# A minibinder at the strand edge of osmotically inducible protein C

The surface covered on osmotically inducible protein C from Sporolactobacillus comprised an exposed β-strand edge, the helices beside it and a connecting loop. An 81-residue minibinder paired one of its own strands with that edge and laid two helices against the neighbouring surface.

Target sequence: MELIQPSEALELVHANGNWLLDRESGFSPVQLVAASAASCSTYVFEKLLDDRGIPYEMKKVLFEYQLDVYYPNPVSQIDVRFYLKTRDRDCEEIKQVFFQIAENCPVIQSLHPRIKTNAFIVFI

Starting binder sequence: SDTPADIIADRRVSRLRRIFDEEGDGHLDELLAGVLEVIAWYRENGIVEVEAGEIYFNWNLAQRAFSLKFELERRIEERDQ

Predicted starting complex, target first:
């Protein structure tokens, strides 16, 4: 993988278009830490639901992060909220899948344990 | 942010981690059994409804429990080879 800096922003090289690693023109490194946790968790959630044959529609996934107030201001918290349309009868089985995400998510397992990671399902 | 279940799970996982760090390989099977009991308990009690149609779970506590489980399993595998 390659980083280049043809202008003020660092770029992560990709064949389909480089990623601007800057808050103003793309996403900052800290935003990518949060986005990696949210996106990996979504893929794991969907895979686990698919494996169980549970029909669902993932309407959206919202996420937020917080930084520690003390220098160097590391990520202290990541909140992920899944907006999920499912059958009412599957709710208890979906809770079991939801419990399994952290075990099966390499990004969550890679985070420092002091980082709080809160997860929510909103059944719509 | 801290449900009663989260407080209990945090205390139990932290205690098992401390014993593992301090006493090491002398108690691997017992520590694994303890971690599995906390995981089973937390599976039943850690997911809570915060509003109608909205549930919450603390992945950080789950991650800490599963990380300890994986470390113990790895150490047992090495011991038994």
């Amino acid at each position: 993988m390659e980083l280049i800096q043809p202008s003020e922003a660092l770029e992560l090289v990709h064949a389909n278009g480089n990623w601007l690693l800057d808050r103003e023109s793309g996403f900052s490194p800290v935003q990518l830490v949060a986005a990696s946790a949210a996106s990996c968790s979504t893929y794991v959630f969907e895979k686990l639901l698919d494996d169980r044959g549970i029909p669902y529609e993932m309407k959206k996934v919202l996420f937020e992060y917080q930084l520690d107030v003390y220098y160097p201001n590391p990520v202290s918290q990541i909140d992920v909220r899944f907006y999920l349309k499912t059958r009412d009868r599957d709710c208890e089985e979906i809770k079991q899948v939801f419990f399994q995400i952290a075990e099966n998510c390499p990004v969550i397992q890679s985070l420092h344990p002091r980082i709080k990671t809160n997860a929510f399902i909103v059944f719509i | 942010s801290d449900t009663p279940a989260d407080i209990i799970a945090d205390r139990r996982v932290s205690r098992l981690r401390r014993i593992f760090d301090e006493e090491g390989d002398g108690h691997l099977d017992e520590l694994l059994a303890g971690v599995l009991e906390v995981i089973a308990w937390y599976r039943e009690n850690g997911i809570v409804e915060v509003e109608a149609g909205e549930i919450y779970f603390n992945w950080n506590l789950a991650q800490r429990a599963f990380s300890l489980k994986f470390e113990l399993e790895r150490r047992i595998e090495e011991r038994d080879q």

All structures and binding effects described here came from computation rather than experiment. Each variant carried one substitution in the binder and was compared with the running best, initially the starting design. Only improvements were carried forward.

## Around target Phe99

The substitution p.Phe66Asn replaced a ring on the binder's third helix that rested against target Phe99 and Glu103. It likely disfavored complex formation. The variant could not be placed reliably on the target, so its contacts were unknown, but a small polar amide was presumably a poor cover for Phe99.

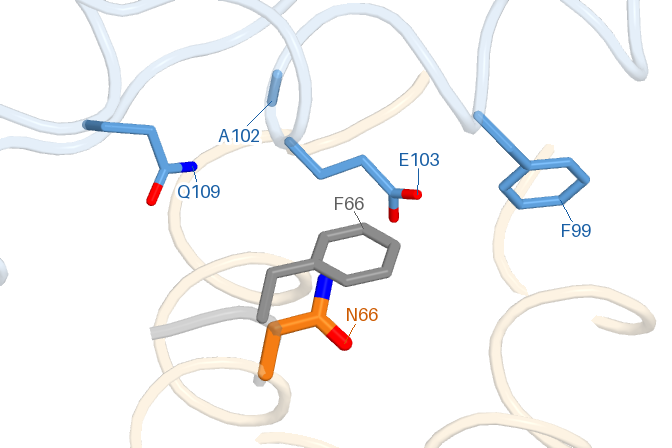
The p.Phe66Asn site, with the old side chain in gray, the new one in orange, and target Phe99, Ala102, Glu103 and Gln109 in blue. These views use one predicted model apiece and draw its polar contacts as dashes; the text follows the consensus of the predictions, so the two can differ.

On the binder's second helix, p.Ile39Val shortened another side chain touching target Phe99. The variant was predicted to be about as good a binder as the running best. Valine still reached the ring, suggesting that isoleucine's extra carbon added little.

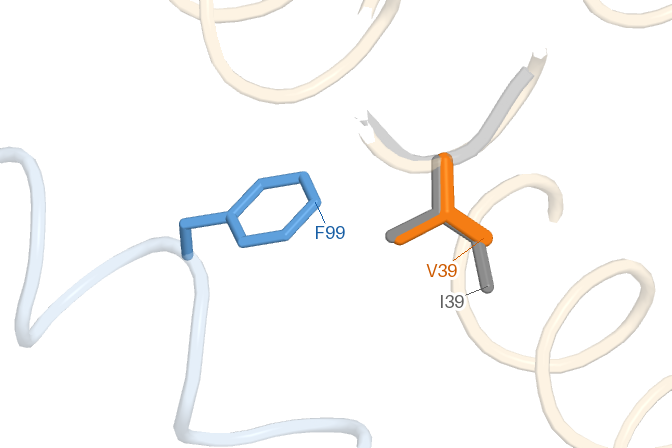
The p.Ile39Val site with target Phe99.

In the binder's pairing strand, p.Phe57Leu changed a residue that lay against target Phe98 and Phe99 and shared a backbone hydrogen bond with Ala119. For predicted binding, the substitution was beneficial, and it was kept. Leucine preserved all these contacts, so they did not explain the gain. A smaller aliphatic side chain may simply have fitted more easily against the target's rings.

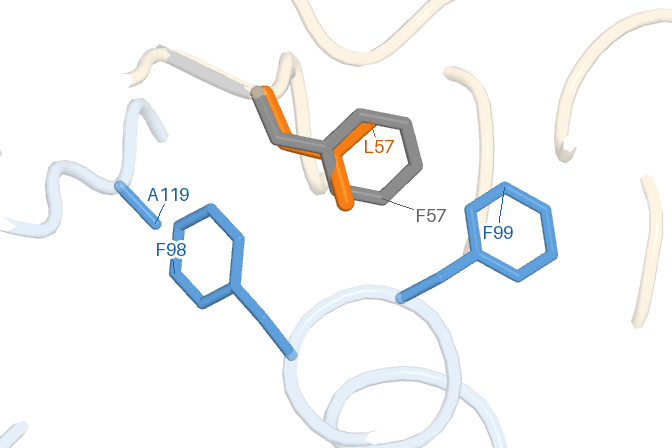
The p.Phe57Leu site with target Phe98, Phe99 and Ala119.

The substitution p.Arg43Trp put an indole on the second helix, where arginine had touched target Gln96 and Phe99. The resulting binder was computed to underperform the running best. Tryptophan kept those neighbours and added target Lys95, while binder Trp59 gained a hydrogen bond to the backbone of target Phe98 and binder Phe70 met target Glu103. The added contacts left the decline unexplained, although a rigid, bulky ring may have suited this partly polar site poorly.

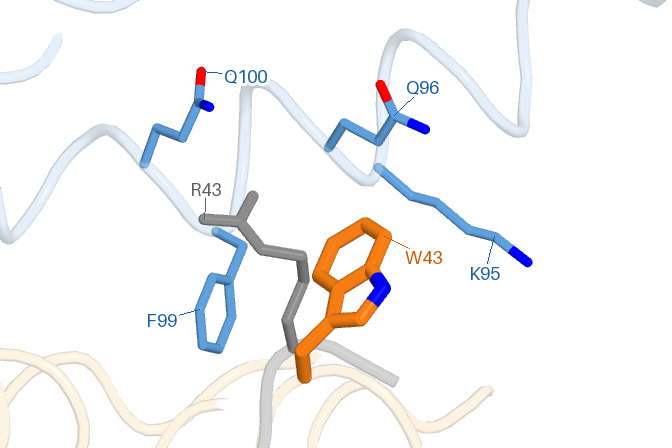
The p.Arg43Trp site with target Lys95, Gln96, Phe99 and Gln100.

## The margins of the interface

Near the start of the pairing strand, p.Gly53Phe added a large side chain to a residue whose backbone hydrogen-bonded to that of target Phe123. It likely disfavored complex formation, and strongly. No dependable model of the complex emerged. The ring may have lacked room, or the strand may have needed a backbone conformation readily available only to glycine.

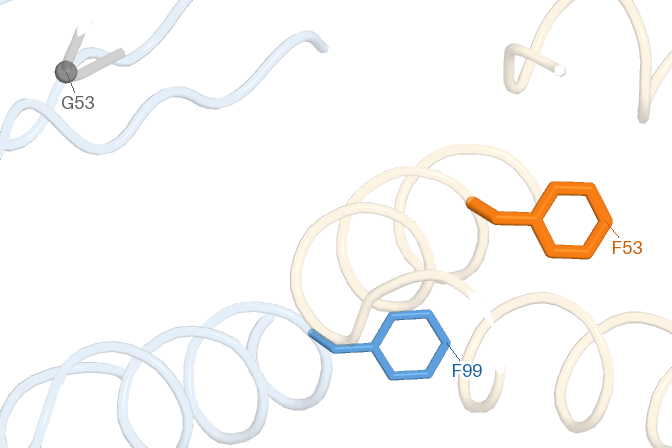
The p.Gly53Phe variant laid onto the earlier design's pose, with target Phe99.

On the third helix, p.Phe70Thr removed a ring that only grazed target Glu103 and Gln109. This variant was expected to bind about as well as the running best. Threonine made no consistent contact with the target. Binder Trp59 lost touch with target Val80 but gained a hydrogen bond to the Phe98 backbone, and binder Asn60 lost its backbone pairing with target Thr117. The ring at position 70 appeared dispensable.

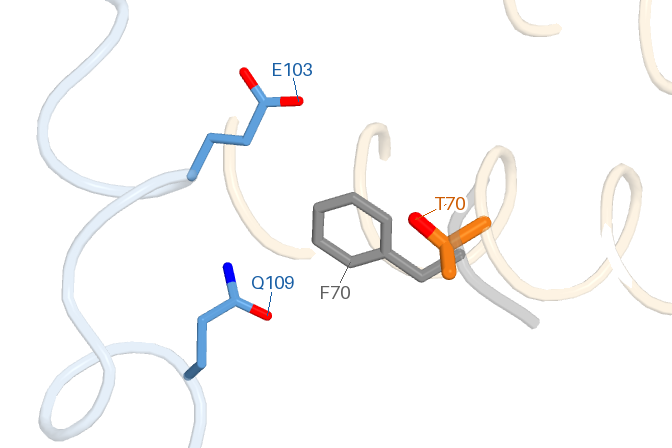
The p.Phe70Thr site with target Glu103 and Gln109.

The substitution p.Tyr42Met exchanged a second-helix aromatic residue, which leaned on target Phe99, for a flexible thioether. Its computed effect on binding was neutral. Methionine maintained the contact, and binder Arg43 gained a hydrogen bond to target Gln96. Nonpolar surface, aromatic or otherwise, seemed sufficient here.

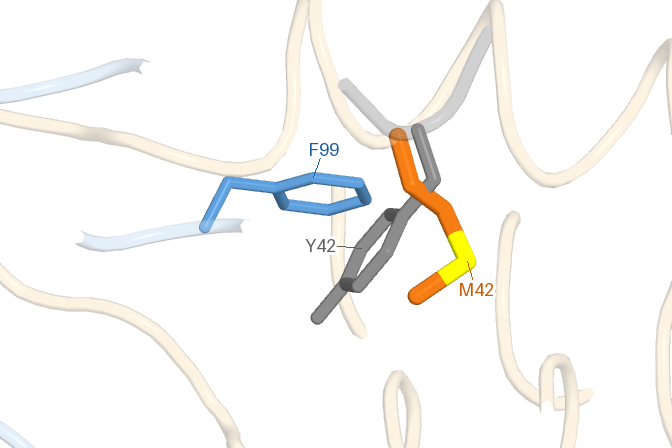
The p.Tyr42Met site with target Phe99.

## The cleft between strand and helices

At the start of the third helix, p.Trp59Leu altered a residue that reached deep into the target, among Ser41, Val80, Phe82, Phe98, Ile101, Ala102, Ile108, Thr117 and Ala119. The binder with leucine was predicted to outbind the running best by a wide margin, and took its place.

Leucine touched only target Ile101, Thr117 and Ala119 but retained the backbone hydrogen bond to Thr117, and binder Phe66 now also reached target Ala102. Tryptophan had probably overfilled the cleft, whereas leucine allowed the helix to settle. A long roster of neighbours can reflect crowding as well as good fit.

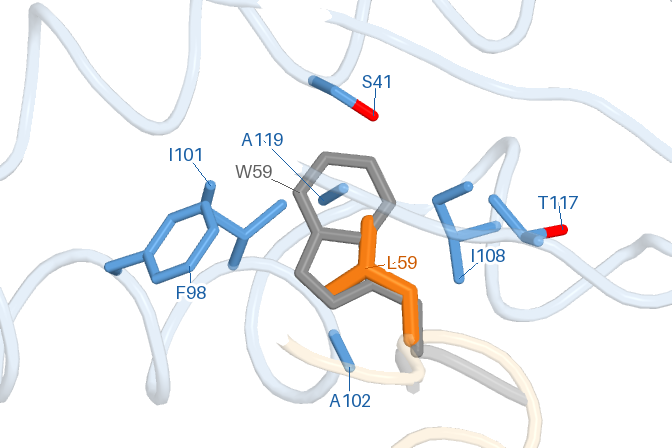
The p.Trp59Leu site with target Ser41, Phe98, Ile101, Ala102, Ile108, Thr117 and Ala119.

Farther along that helix, p.Ser67Gly removed a side chain in glancing contact with target Gln109. It likely left complex formation unaffected. Glycine also just brushed Gln109, consistent with a position that contributed little to recognition.

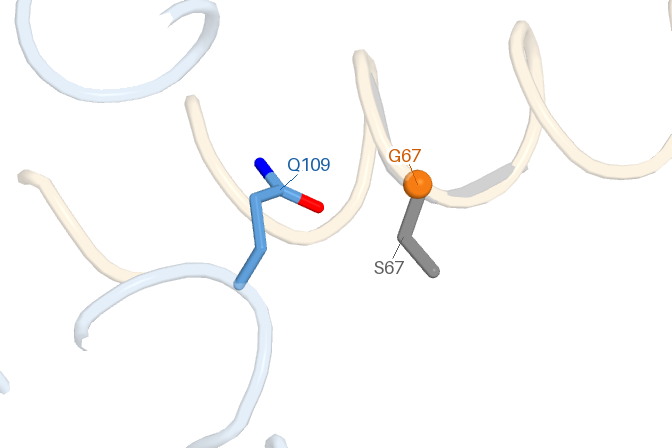
The p.Ser67Gly site with target Gln109.

The substitution p.Phe66Asn recurred in the Leu59 background, where the ring covered target Phe99, Ala102 and Glu103. The variant was modelled as a worse binder than the running best. Asparagine retained only Glu103. Among other shifts, binder Ile47 moved from target Phe99 to Phe98, and backbone pairing was gained at binder Gly53 but lost at Asn60. Uncovering the nonpolar patch was the most plausible cost.

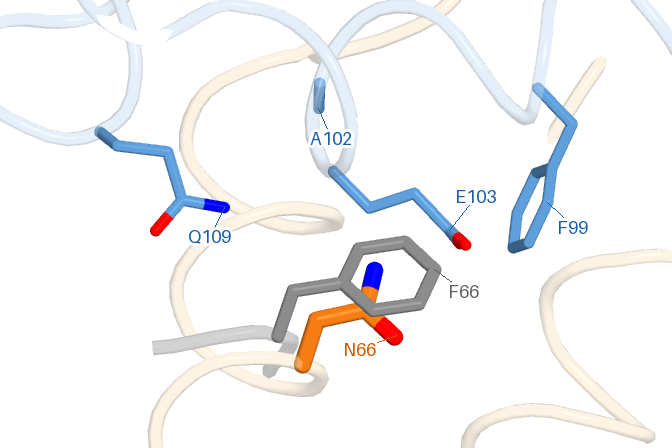
The p.Phe66Asn site with target Phe99, Ala102, Glu103 and Gln109.

With p.Leu59Arg, a long, charged side chain replaced the leucine lodged against target Ile101, Thr117 and Ala119. For predicted binding, this was severely detrimental. The bound arrangement was too uncertain to interpret. Burying a guanidinium group in a largely nonpolar cleft would probably have cost it its hydration without supplying a countercharge.

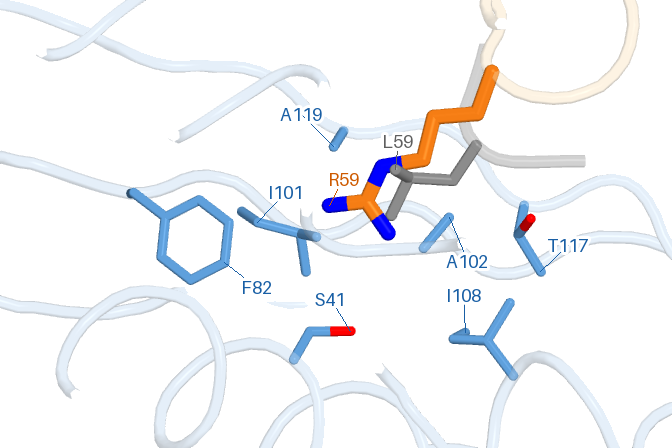
The p.Leu59Arg site with target Ser41, Phe82, Ile101, Ala102, Ile108, Thr117 and Ala119.

## The binder's second helix

The substitution p.Tyr42Ile placed a branched aliphatic residue where tyrosine met target Phe99. This binder roughly matched the running best in the prediction. Isoleucine still touched Phe99, and binder Gly53 gained a backbone hydrogen bond to target Phe123, while binder Ile47 and Val50 lost contact with target Phe99 and Phe120, respectively. Like methionine, isoleucine apparently offered enough nonpolar surface.

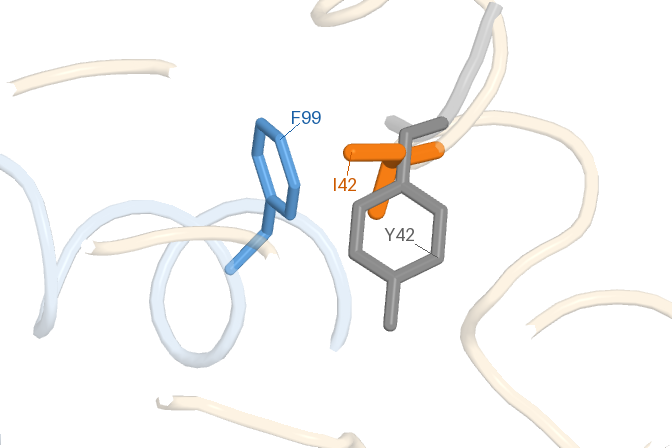
The p.Tyr42Ile site with target Phe99.

At the adjacent position, p.Arg43Asn shortened and neutralized the side chain lying against target Gln96 and Phe99. It likely made little difference to complex formation. Asparagine hydrogen-bonded to Gln96 and still touched Phe99, and binder Ile47 gained contact with target Phe98. Taken with the tryptophan variant, this suggested that the site suited polar residues without requiring a positive charge.

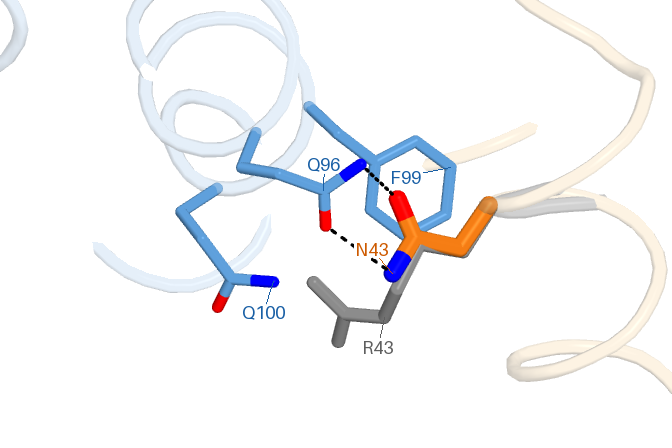
The p.Arg43Asn site with target Gln96, Phe99 and Gln100.

## The target's loop and edge strand

The substitution p.Asn60Ser removed an amide that hydrogen-bonded to the backbone of target Pro113 and Ile115. The asparagine also touched Ile115 and Lys116 and paired its backbone with Thr117. The variant was predicted to be a far better binder than the running best, and was carried forward.

Serine gave up the loop bonds, sat against target Lys116 and Thr117, and added a hydrogen bond to the Thr117 backbone while preserving the pairing. Binder Gln63 gained a hydrogen bond to the backbone of target Ile108. The short hydroxyl side chain may have fastened the end of the strand pairing while letting the helix sit closer.

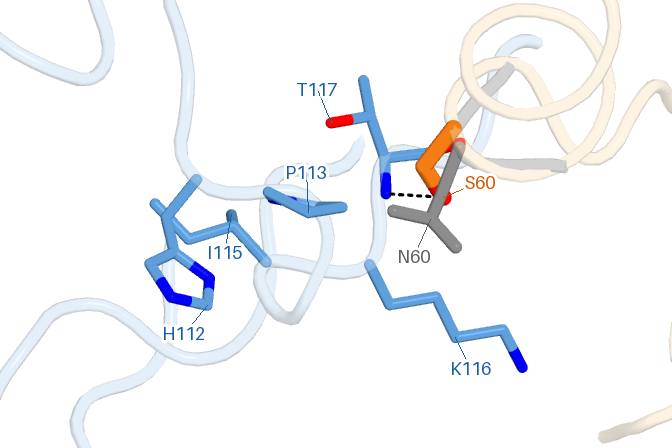
The p.Asn60Ser site with target His112, Pro113, Ile115, Lys116 and Thr117.

Next, p.Leu59Pro changed the cleft residue, which by then contacted target Ile101, Ala102, Ile108, Thr117 and Ala119 and remained backbone-bonded to Thr117. The computed effect on binding was highly detrimental, and no trustworthy placement was obtained. Proline lacks an amide hydrogen and constrains the backbone, so it probably disturbed the pairing as well as underfilling the cleft.

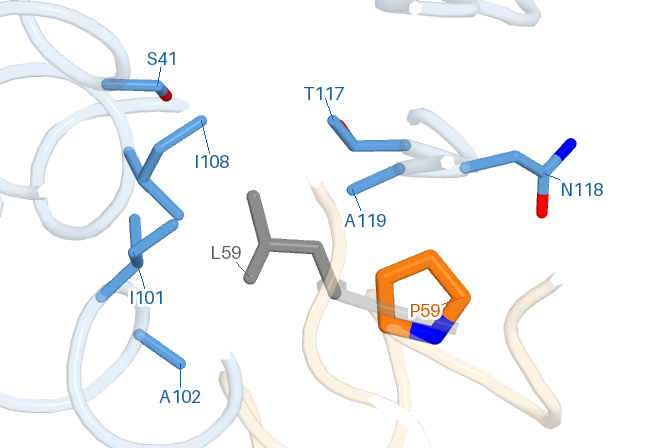
The p.Leu59Pro variant laid onto the earlier design's pose, with target Ser41, Ile101, Ala102, Ile108, Thr117, Asn118 and Ala119.

In the pairing strand, p.Tyr56Arg replaced a ring that lay across target Asn118 and Phe120 and hydrogen-bonded to Asn118. The resulting binder was expected to match the running best. Arginine kept the hydrogen bond and the Phe120 contact but brought its positive charge near target Lys116, and contacts shifted at binder Ile47, Val50, Gly53 and Ile55. Its long stem and polar tip seemingly stood in for tyrosine, with any repulsion small or offset.

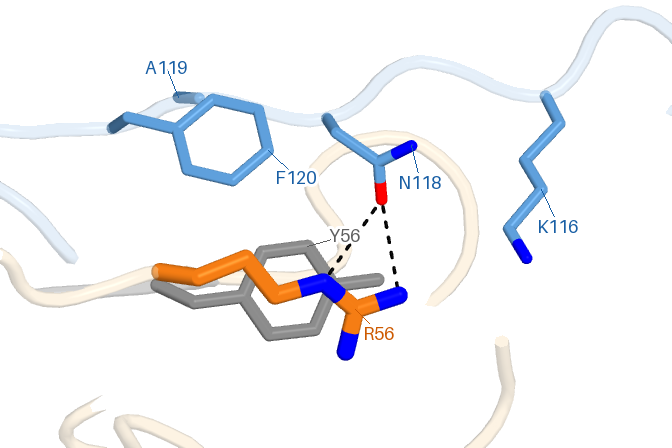
The p.Tyr56Arg site with target Lys116, Asn118, Ala119 and Phe120.

## The face of the binder's third helix

The substitution p.Gln63Asn shortened a side chain that touched target Ile108 and Gln109 and hydrogen-bonded to the Ile108 backbone. It likely left complex formation much as before. Asparagine retained both neighbours and bonded to Gln109 instead, while binder Ala62 met target Phe99. One polar interaction apparently compensated for the other.

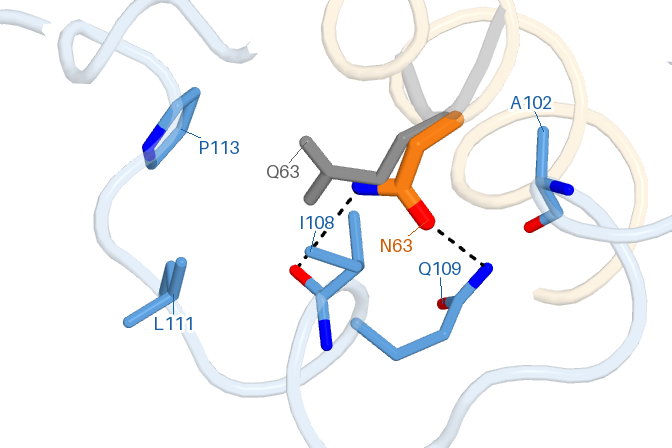
The p.Gln63Asn site with target Ala102, Ile108, Gln109, Leu111 and Pro113.

In the Ser60 background, p.Phe66Asn again removed the ring spanning target Phe99, Ala102 and Glu103. The variant was predicted to be a worse binder than the running best. Asparagine touched only Glu103, binder Gln63 lost its bond to target Ile108, and binder Phe70 lost contact with target Glu103. Improvements elsewhere had seemingly not relieved the need for nonpolar cover here.

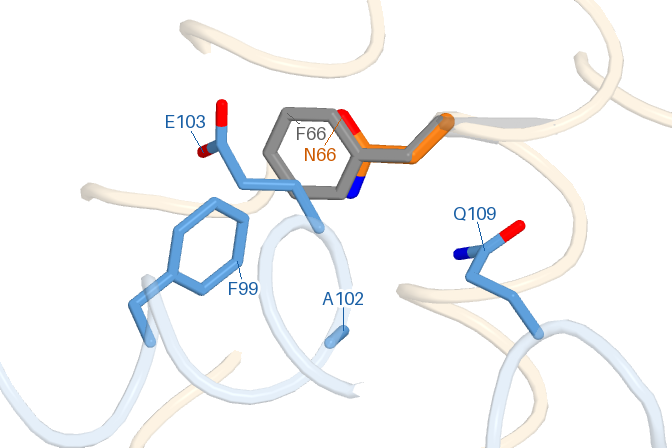
The p.Phe66Asn site with target Phe99, Ala102, Glu103 and Gln109.

## The interface as a whole

The best design overall was p.Phe57Leu/p.Trp59Leu/p.Asn60Ser. It was predicted to bind far better than the starting design, and its interface was modelled with confidence.

Final binder sequence: SDTPADIIADRRVSRLRRIFDEEGDGHLDELLAGVLEVIAWYRENGIVEVEAGEIYLNLSLAQRAFSLKFELERRIEERDQ

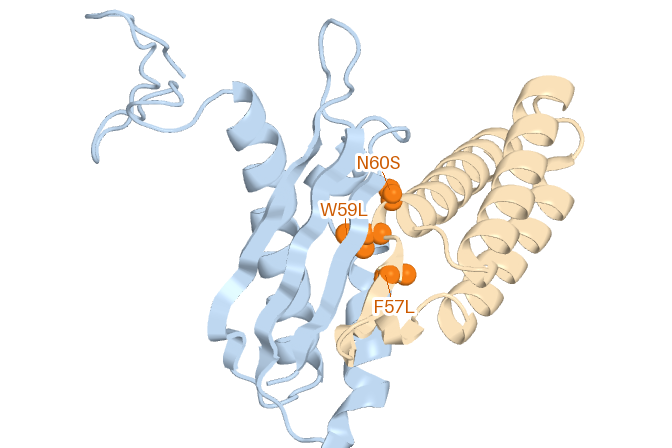
The final complex, with the target in pale blue, the binder in pale orange, and side chains that differ from the start as orange spheres.

The predictions favored a binder that paired its backbone with target Ile121, Ala119 and Thr117, through binder positions 55, 57, 59 and 60, and carried modestly sized side chains at the centre of the interface. Leucine was preferred to an aromatic residue both at 57, against target Phe98 and Phe99, and at 59, in the cleft. Serine was preferred at 60, where it could bond to the strand edge. At 66, phenylalanine over target Phe99 and Ala102 surpassed asparagine in every background tested.

The surrounding binder positions were more permissive. Positions 39 and 42 accepted other hydrophobic residues, 43, 56 and 63 accepted other hydrogen-bonding residues, and 67 and 70 tolerated smaller ones. The predictions argued against a bulky ring at 43 or in place of Gly53, a small polar residue at 66, and excess bulk, positive charge or proline at 59.